# Nanobody edits against a phosphopantetheine-binding protein

The target was a phosphopantetheine-binding protein from Burkholderiales, possibly one domain of a larger chain. Its site was a largely helical surface with adjoining loops, where acidic side chains surrounded a few hydrophobic ones.

Target sequence: MNTNAFDPKGLSSEEISLEIQDWLVRHIGDLLSLPVDKVPVDAPFDRYGLDSAAAVGMIGDLGDWLGKTLEPTLPYDYPTAQQLADHLAAVIADAPVHSESPALSTT

Starting nanobody: QVQLVESGGGLVQPGGSLRLSCAASGFKSRLYDLAWFRQAPGKEREGVSWLYTLSDKTTYVDSVKDRFTISRHNANNTVYLQMNMLKPEDTAIYYCAAGRRLLFATEPEDYKYWGQGTQVTVSS

In silico complex, binder last:
């Protein structure tokens, strides 16, 4: 059992996506009383019964685990677990680790 | 870089046994579904055995049930196929594969990473 927070250190973008997919599958499985092998990562959330209120709650819980504030509209832009996880993994892997941002470099 | 390397193939008599190994590097195999495929001369590549990572479920094509066992050793990032009671029809190149596709991913296109293959020949 890991701590409450996700740590992406040492993971590739693909591996970050797979960790997020694992979290999503377990979370959705718990919500819908489905075993993990019945939660498809490449099917739209609404195809297997995840309603809008559950999706908003899921995004909130996912954000808590990732240590980030996530837009509750993400499942509409990325409507499968794989798409959502790939998007978030790309954001996490590309997160700025230096101060070369123009807004920050003026200091 | 991701790499899968099979070993343990060879020539064996009918009824014999072989243990294939697949060493994974460049990724954590515990995050992927793992499979063994085989291809006999002139035939399409076919699935042999699958290990689904989230469920820990293993499945096998009917022709190898009770003779072959897939396993994974996460500490050394290695996948195995124990093959017992080998038959001439098991003769093929055996490939290790890894990927993360959905429910009962059984087809070659569901697997992203592949080894080069190891020859198994069962001949009397």

All structures and binding outcomes described here came from computation, not measurement. Numbering runs sequentially along each chain, without an antibody scheme.

In the starting model, the binder's CDR1 loop lay against target Glu14, Glu15, Leu18 and Glu19. CDR2 covered target Asp22, Val25, Val36 and Asp37, while CDR3 reached target Glu14, Leu18 and Asp22. Each mutant was built on and compared with the reference, meaning the best design so far, initially this nanobody.

## p.Leu54Met + p.Lys112Trp + p.Tyr113Asn

This mutant was predicted to be severely damaging and was dropped. Binder Leu54 had rested on target Asp22, Val25 and Val36, while Lys112 and Tyr113 held target Glu14 by a salt bridge and a hydrogen bond. No reliable pose emerged. Disturbing both patches may have been too much, though the edits could not be judged separately.

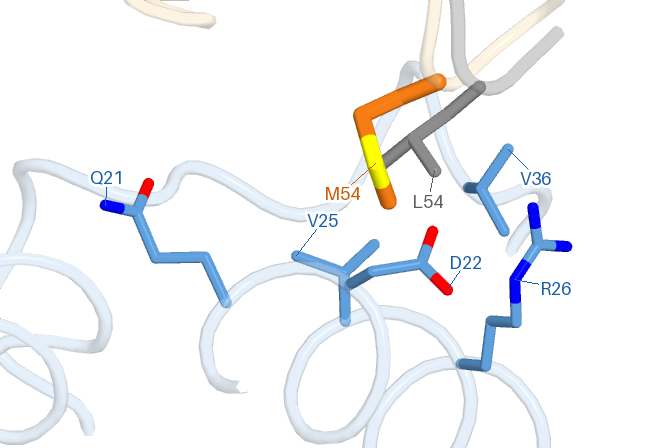
p.Leu54Met near target Asp22, Val25 and Val36, with the old side chain gray, the new one orange and target residues blue. Dashes in these pictures mark polar contacts in a single prediction; the text counts only contacts that most of the models share.

## p.Leu31Arg + p.Leu54Arg + p.Lys57Arg + p.Leu102Tyr

These edits were also predicted to be highly damaging, leaving the reference unchanged. Binder Leu31 had nestled among target Glu15, Leu18 and Glu19, whereas Lys57 and Leu102 were peripheral. Arginine might seem suited to an acidic site, but here it replaced both leucines covering hydrophobic spots, a possible reason the binder could not be placed confidently.

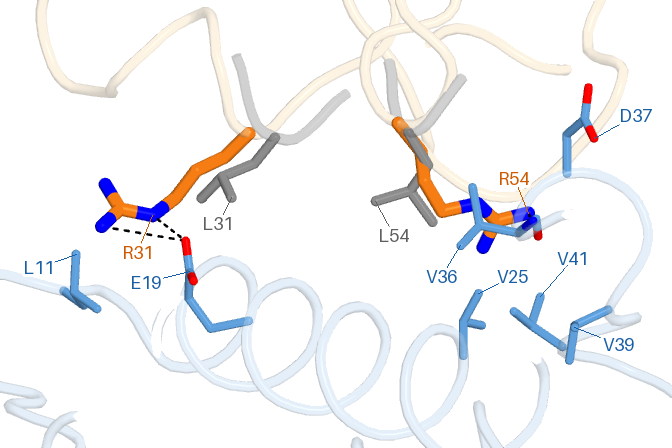
p.Leu31Arg and p.Leu54Arg with target Leu11, Glu19, Val25, Val36 and Asp37.

## p.Arg101Glu + p.Leu103Glu + p.Phe104Trp

The combination was predicted to be very damaging and was discarded. The original binder residues had only grazed target Gln82 and the stretch around Asp37. The mutant had no dependable pose, perhaps because its new glutamates were repelled by the acidic surface.

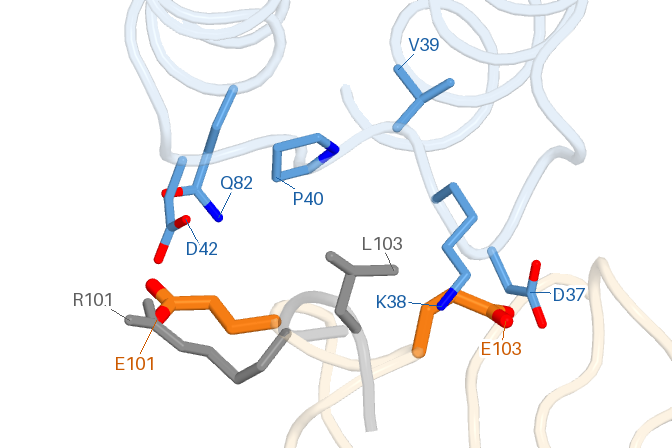
p.Arg101Glu and p.Leu103Glu, laid onto the reference pose, near target Asp37, Asp42 and Gln82.

## p.Arg101His + p.Leu102Lys + p.Phe104Gly

This mutant was predicted to be advantageous and became the reference. Binder Arg101 had only brushed target Gln82, but His101 made a backbone hydrogen bond to target Gln21. Lys102 lightly touched target Val41 and Asp42, and Gly104 made no lasting contact. Binder Arg100 also gained packing against target Gln82. CDR3 may have seated better, although no single edit could be credited.

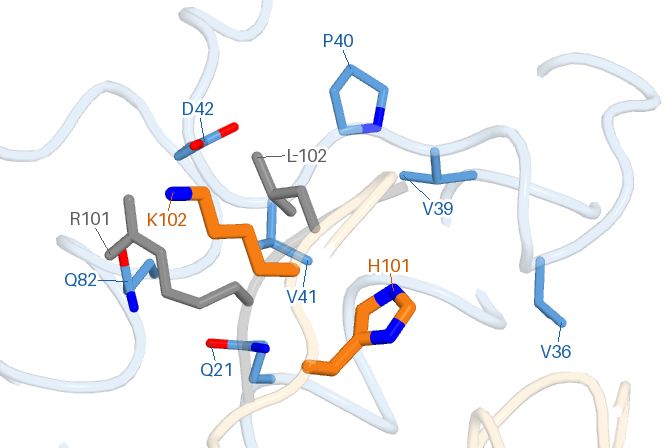
p.Arg101His and p.Leu102Lys near target Gln21, Val41, Asp42 and Gln82.

## p.Arg100Gly

Glycine was predicted to be advantageous here and was carried forward. Binder Arg100 had hydrogen-bonded to target Ser17 and Gln21, packed against Leu18 and Gln82, and paired with Asp86; Gly100 merely skimmed Leu18. Binder His101 traded its bond to target Gln21 for packing on Leu18. Binder Leu103 gained contact with target Asp37, and Leu54 exchanged target Val36 for a backbone bond to Arg26. These shifts did not clearly explain the gain.

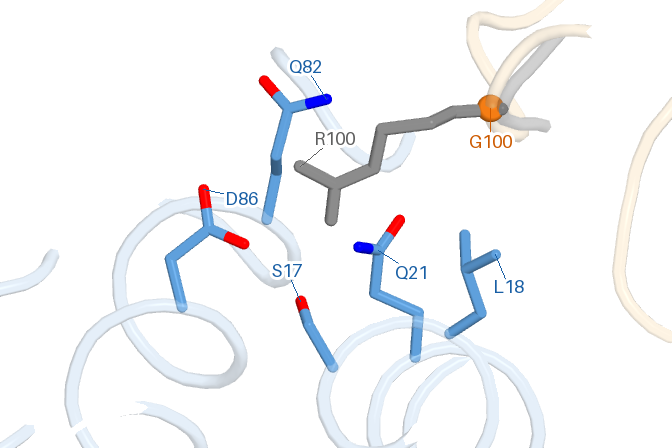
p.Arg100Gly with target Ser17, Leu18, Gln21, Gln82 and Asp86.

## p.Phe27Thr + p.Ser29Ile + p.Gly100Arg + p.Leu103Pro

Together these were predicted to be advantageous, giving a new reference. Binder Thr27 hydrogen-bonded to target Glu15, which phenylalanine had scarcely reached, while position 29 still made no steady contact. Arg100 recovered its network, and His101 its bond to target Gln21. Pro103 lay on target Asp37 and Val41, where leucine had covered Asp37, Lys38 and Pro40. Binder Leu54 regained target Val36, though Lys28 lost its contacts and Tyr32 some packing. Proline may have stiffened CDR3, but arginine's value evidently could not be separated from the accompanying edits.

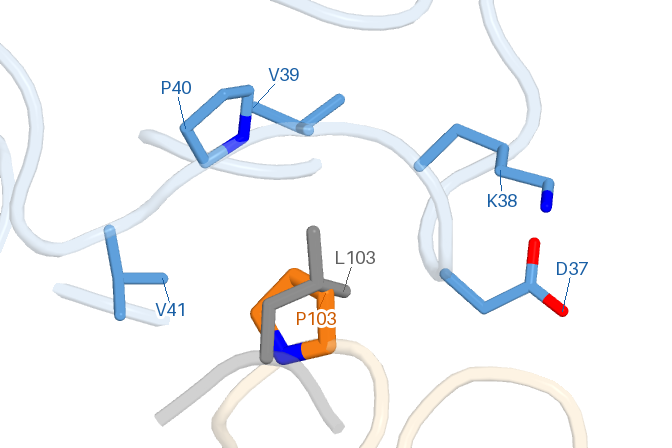
p.Leu103Pro beside target Asp37, Lys38, Pro40 and Val41.

## p.Leu54Ile + p.His101Leu + p.Tyr113Trp

The set was predicted to be strongly damaging and was rejected, with no credible pose. It altered the binder's packing on target Val25 and Val36, the residue bonded to Gln21, and the tyrosine holding Glu14. Isoleucine branches differently from leucine and tryptophan lacks a hydroxyl, so even these similar side chains may have fitted poorly.

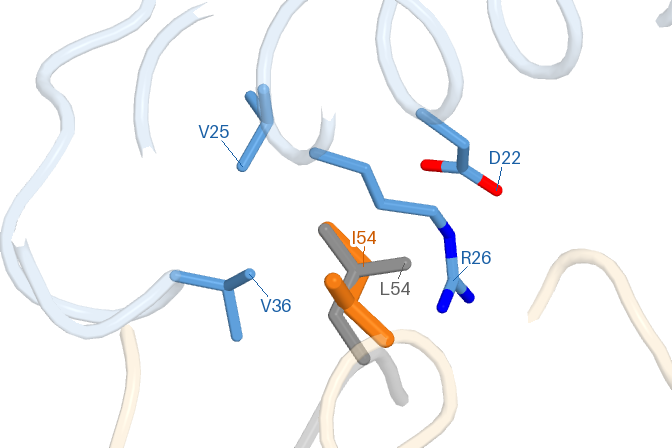
p.Leu54Ile with target Asp22, Val25, Arg26 and Val36.

## p.Gly26Tyr + p.Leu31Lys + p.Tyr32Lys + p.His101Ser

This mutant was predicted to be severely damaging, so the reference stood. Binder Gly26 had been marginal, but Leu31 and Tyr32 both covered target Leu18, and His101 bonded to Gln21. Lysines probably made a poor cover for that leucine, although the uncertain pose left the cause open.

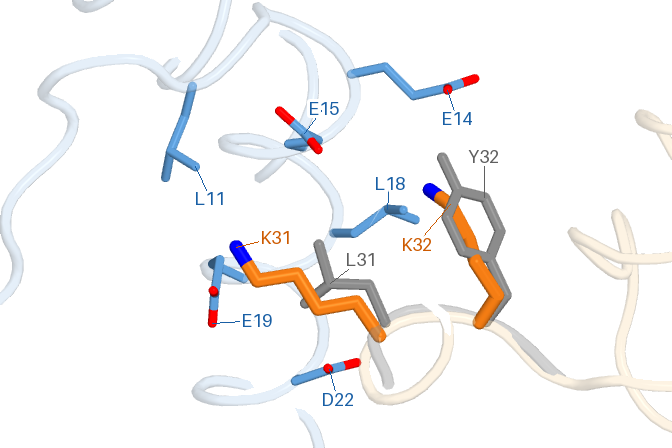
p.Leu31Lys and p.Tyr32Lys, laid onto the reference pose, near target Glu14, Glu15, Leu18 and Glu19.

## p.His101Arg

Restoring arginine was predicted to be damaging, and histidine stayed. Binder Arg101 kept the backbone bond to target Gln21 and added packing and a salt bridge with Asp22, while binder Tyr32 gained packing on target Glu14. The added contacts did not account for the decline.

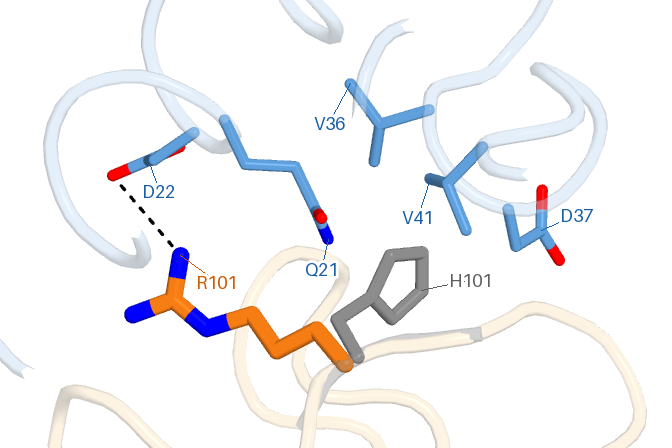
p.His101Arg near target Gln21, Asp22, Val36 and Asp37.

## p.Tyr32Gly

On its own, this edit was predicted to be highly damaging and was not kept. Binder Tyr32 had offered its hydroxyl to target Glu14 and its ring to Leu18. Glycine could supply neither, and no convincing pose remained, suggesting that this side chain anchored the interface.

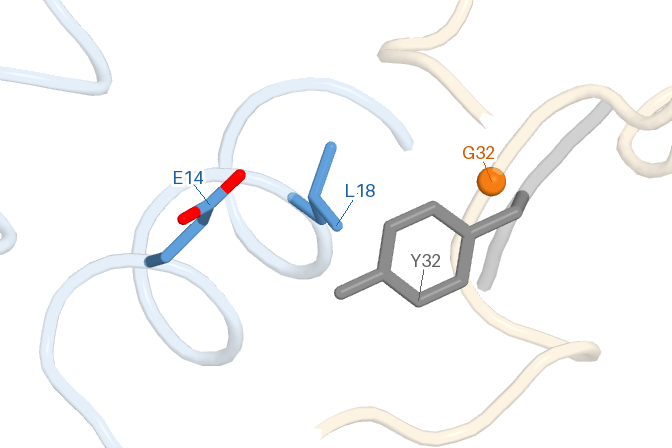
p.Tyr32Gly with target Glu14 and Leu18.

## p.Arg30Phe + p.His101Asp + p.Lys102Tyr

These edits were predicted to be very damaging and were set aside. Binder Arg30 had paired with target Glu19, His101 had bonded to Gln21, and Lys102 had leaned on Val41. Removing two positive charges and adding a negative one plausibly disfavored this acidic site, and the binder could not be placed reliably.

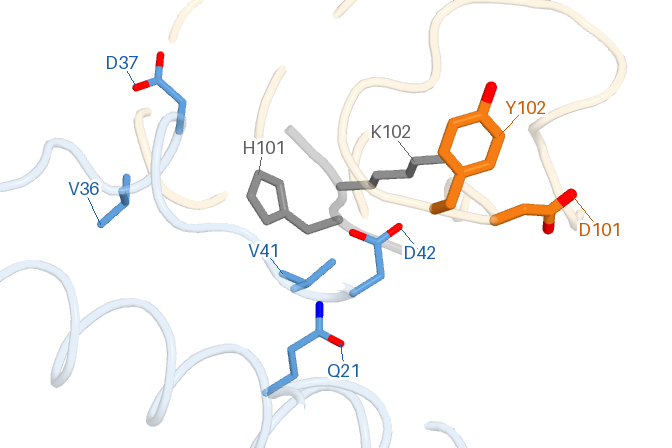
p.His101Asp and p.Lys102Tyr, laid onto the reference pose, near target Gln21, Asp37, Val41 and Asp42.

## p.Thr27Lys + p.Ser55Ile + p.Arg100Tyr + p.Pro103Lys

The mutant was predicted to be strongly damaging and was abandoned. Binder Ser55 had contributed little contact, but Thr27 had bonded to target Glu15, Arg100 had spanned Ser17 to Asp86, and Pro103 had covered Asp37 and Val41. No trustworthy pose resulted. Since an earlier design had improved without Arg100, its loss alone was not a sufficient explanation.

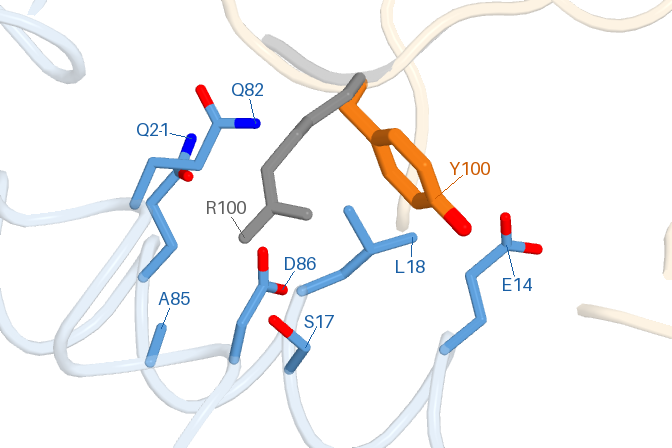
p.Arg100Tyr, laid onto the reference pose, with target Ser17, Leu18, Gln21, Gln82 and Asp86.

## p.Lys57Gln

Glutamine was predicted to be tolerated, with essentially no change, so the reference kept lysine. Both binder side chains only grazed target Asp37, against which binder His101 now packed. The charge at this edge position apparently mattered little.

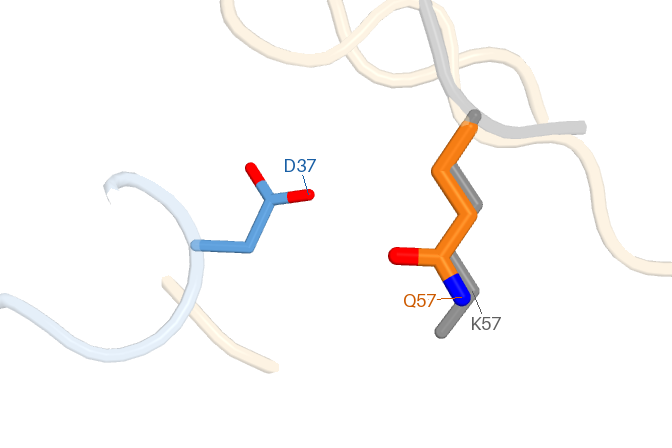
p.Lys57Gln beside target Asp37.

## p.Tyr32Phe + p.Leu54Asn + p.Lys102Asn

This combination was predicted to be severely damaging and went no further. Binder Phe32 lacked the hydroxyl that had bonded to target Glu14, and short polar asparagines replaced side chains resting on target Val25, Val36 and Val41. Any of these changes could have contributed to the absence of a reliable pose.

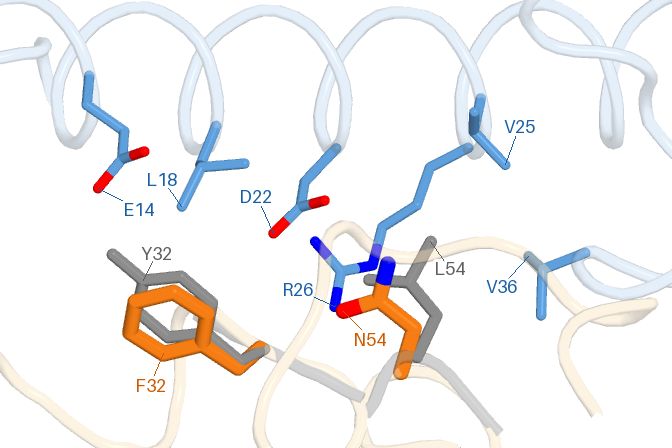
p.Leu54Asn and p.Tyr32Phe, laid onto the reference pose, with target Glu14, Leu18, Val25 and Val36.

## p.His101Asn

Asparagine was predicted to be highly damaging and was not adopted. The backbone bond from binder position 101 moved from target Gln21 to Gln82. Binder Arg100 lost its bonds to target Ser17 and Gln21 and its packing on Gln82, gaining a salt bridge to Asp22. Histidine may therefore have helped position the loop.

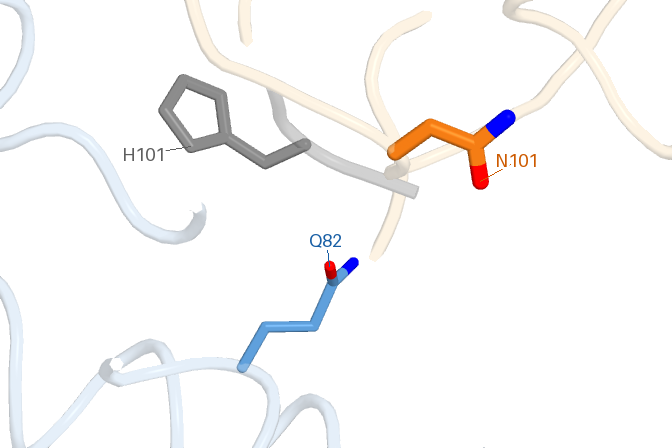
p.His101Asn near target Gln82, with the reference binder laid onto the new pose.

## p.His101Tyr

Tyrosine too was predicted to be very damaging, and histidine was retained. Binder Tyr101 preserved the backbone bond to target Gln21, packed against Val25 and Val41, and hydrogen-bonded to the Val36 backbone. The contacts left the result unexplained; as with arginine, touching more of the target did not make a better design.

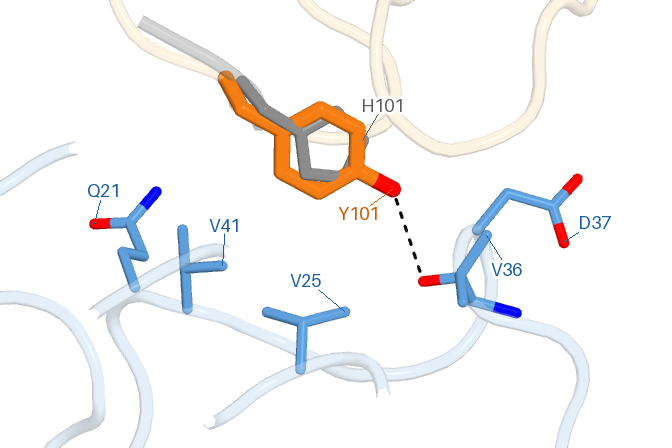
p.His101Tyr among target Gln21, Val25, Val36 and Val41.

## p.Pro103Thr

This edit was predicted to be tolerated, about level with the reference, which stayed. Binder Thr103 replaced proline's packing on target Asp37 and Val41 with hydrogen bonds to Asp42. Binder His101 gained a backbone bond to target Gln82, but Leu54 left target Val25 and Val36, and Arg100 released target Ser17. Gains and losses seemed to cancel.

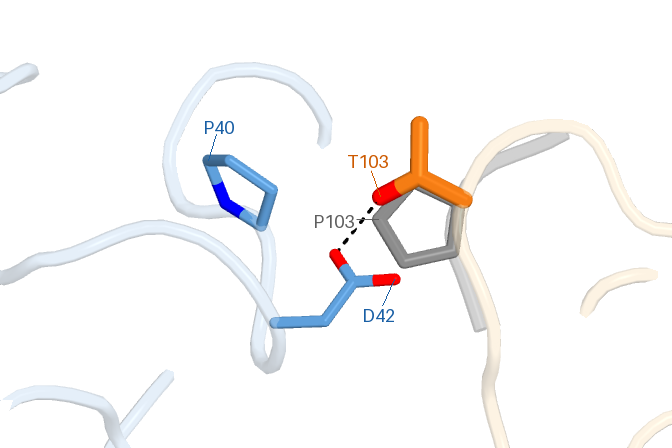
p.Pro103Thr near target Pro40 and Asp42, with the reference binder laid onto the new pose.

## p.Leu31Phe + p.Leu54Ala + p.Lys112His

The mutant was predicted to be strongly damaging and was discarded. Binder Phe31 kept leucine's contacts and added target Leu11, but Ala54 gave up the valine patch, making only a backbone bond to target Arg26. Target Glu14 lost both its salt bridge from binder position 112 and its hydrogen bond from binder Tyr32. Those losses probably outweighed the extra packing.

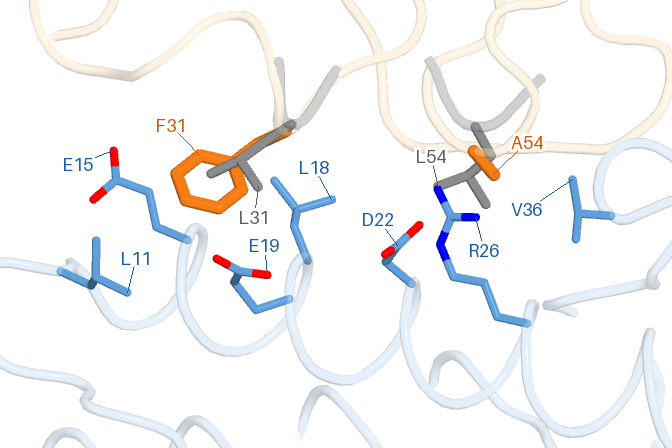
p.Leu31Phe and p.Leu54Ala with target Leu11, Leu18, Asp22, Arg26 and Val36.

## The resulting design

The best design carried p.Phe27Thr + p.Ser29Ile + p.Arg101His + p.Leu102Lys + p.Leu103Pro + p.Phe104Gly. It was predicted to be far better than the start, with a confidently modelled interface.

Final sequence: QVQLVESGGGLVQPGGSLRLSCAASGTKIRLYDLAWFRQAPGKEREGVSWLYTLSDKTTYVDSVKDRFTISRHNANNTVYLQMNMLKPEDTAIYYCAAGRHKPGATEPEDYKYWGQGTQVTVSS

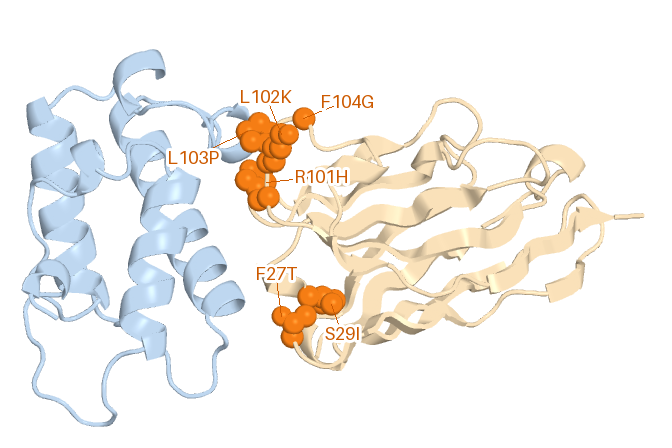
The final complex, with the target pale blue, the binder pale orange and side chains that differ from the start as orange spheres.

## What this target wanted from a binder

The predictions favored hydrophobic cover combined with well-placed partners for the target's acids. Binder Leu31 and Tyr32 covered target Leu18, and Leu54 covered Val25 and Val36. Binder Tyr32, Lys112 and Tyr113 held target Glu14, Thr27 bonded to Glu15, and Arg30 paired with Glu19. Among these, only Tyr32 was tested alone.

In CDR3, histidine was favored at binder position 101 over arginine, asparagine and tyrosine. Arg100 linked target Ser17, Gln21 and Asp86, though glycine served well in an earlier background, and Lys102 rested on target Val41. Binder position 103 accepted proline or threonine, and position 57 lysine or glutamine.

The predictions argued against stripping the Tyr32 side chain and, less directly because edits came in groups, against acidic residues in CDR3, charged or small replacements for the interface leucines, and weakening the hold on target Glu14. Added contacts alone were no reason to expect better binding.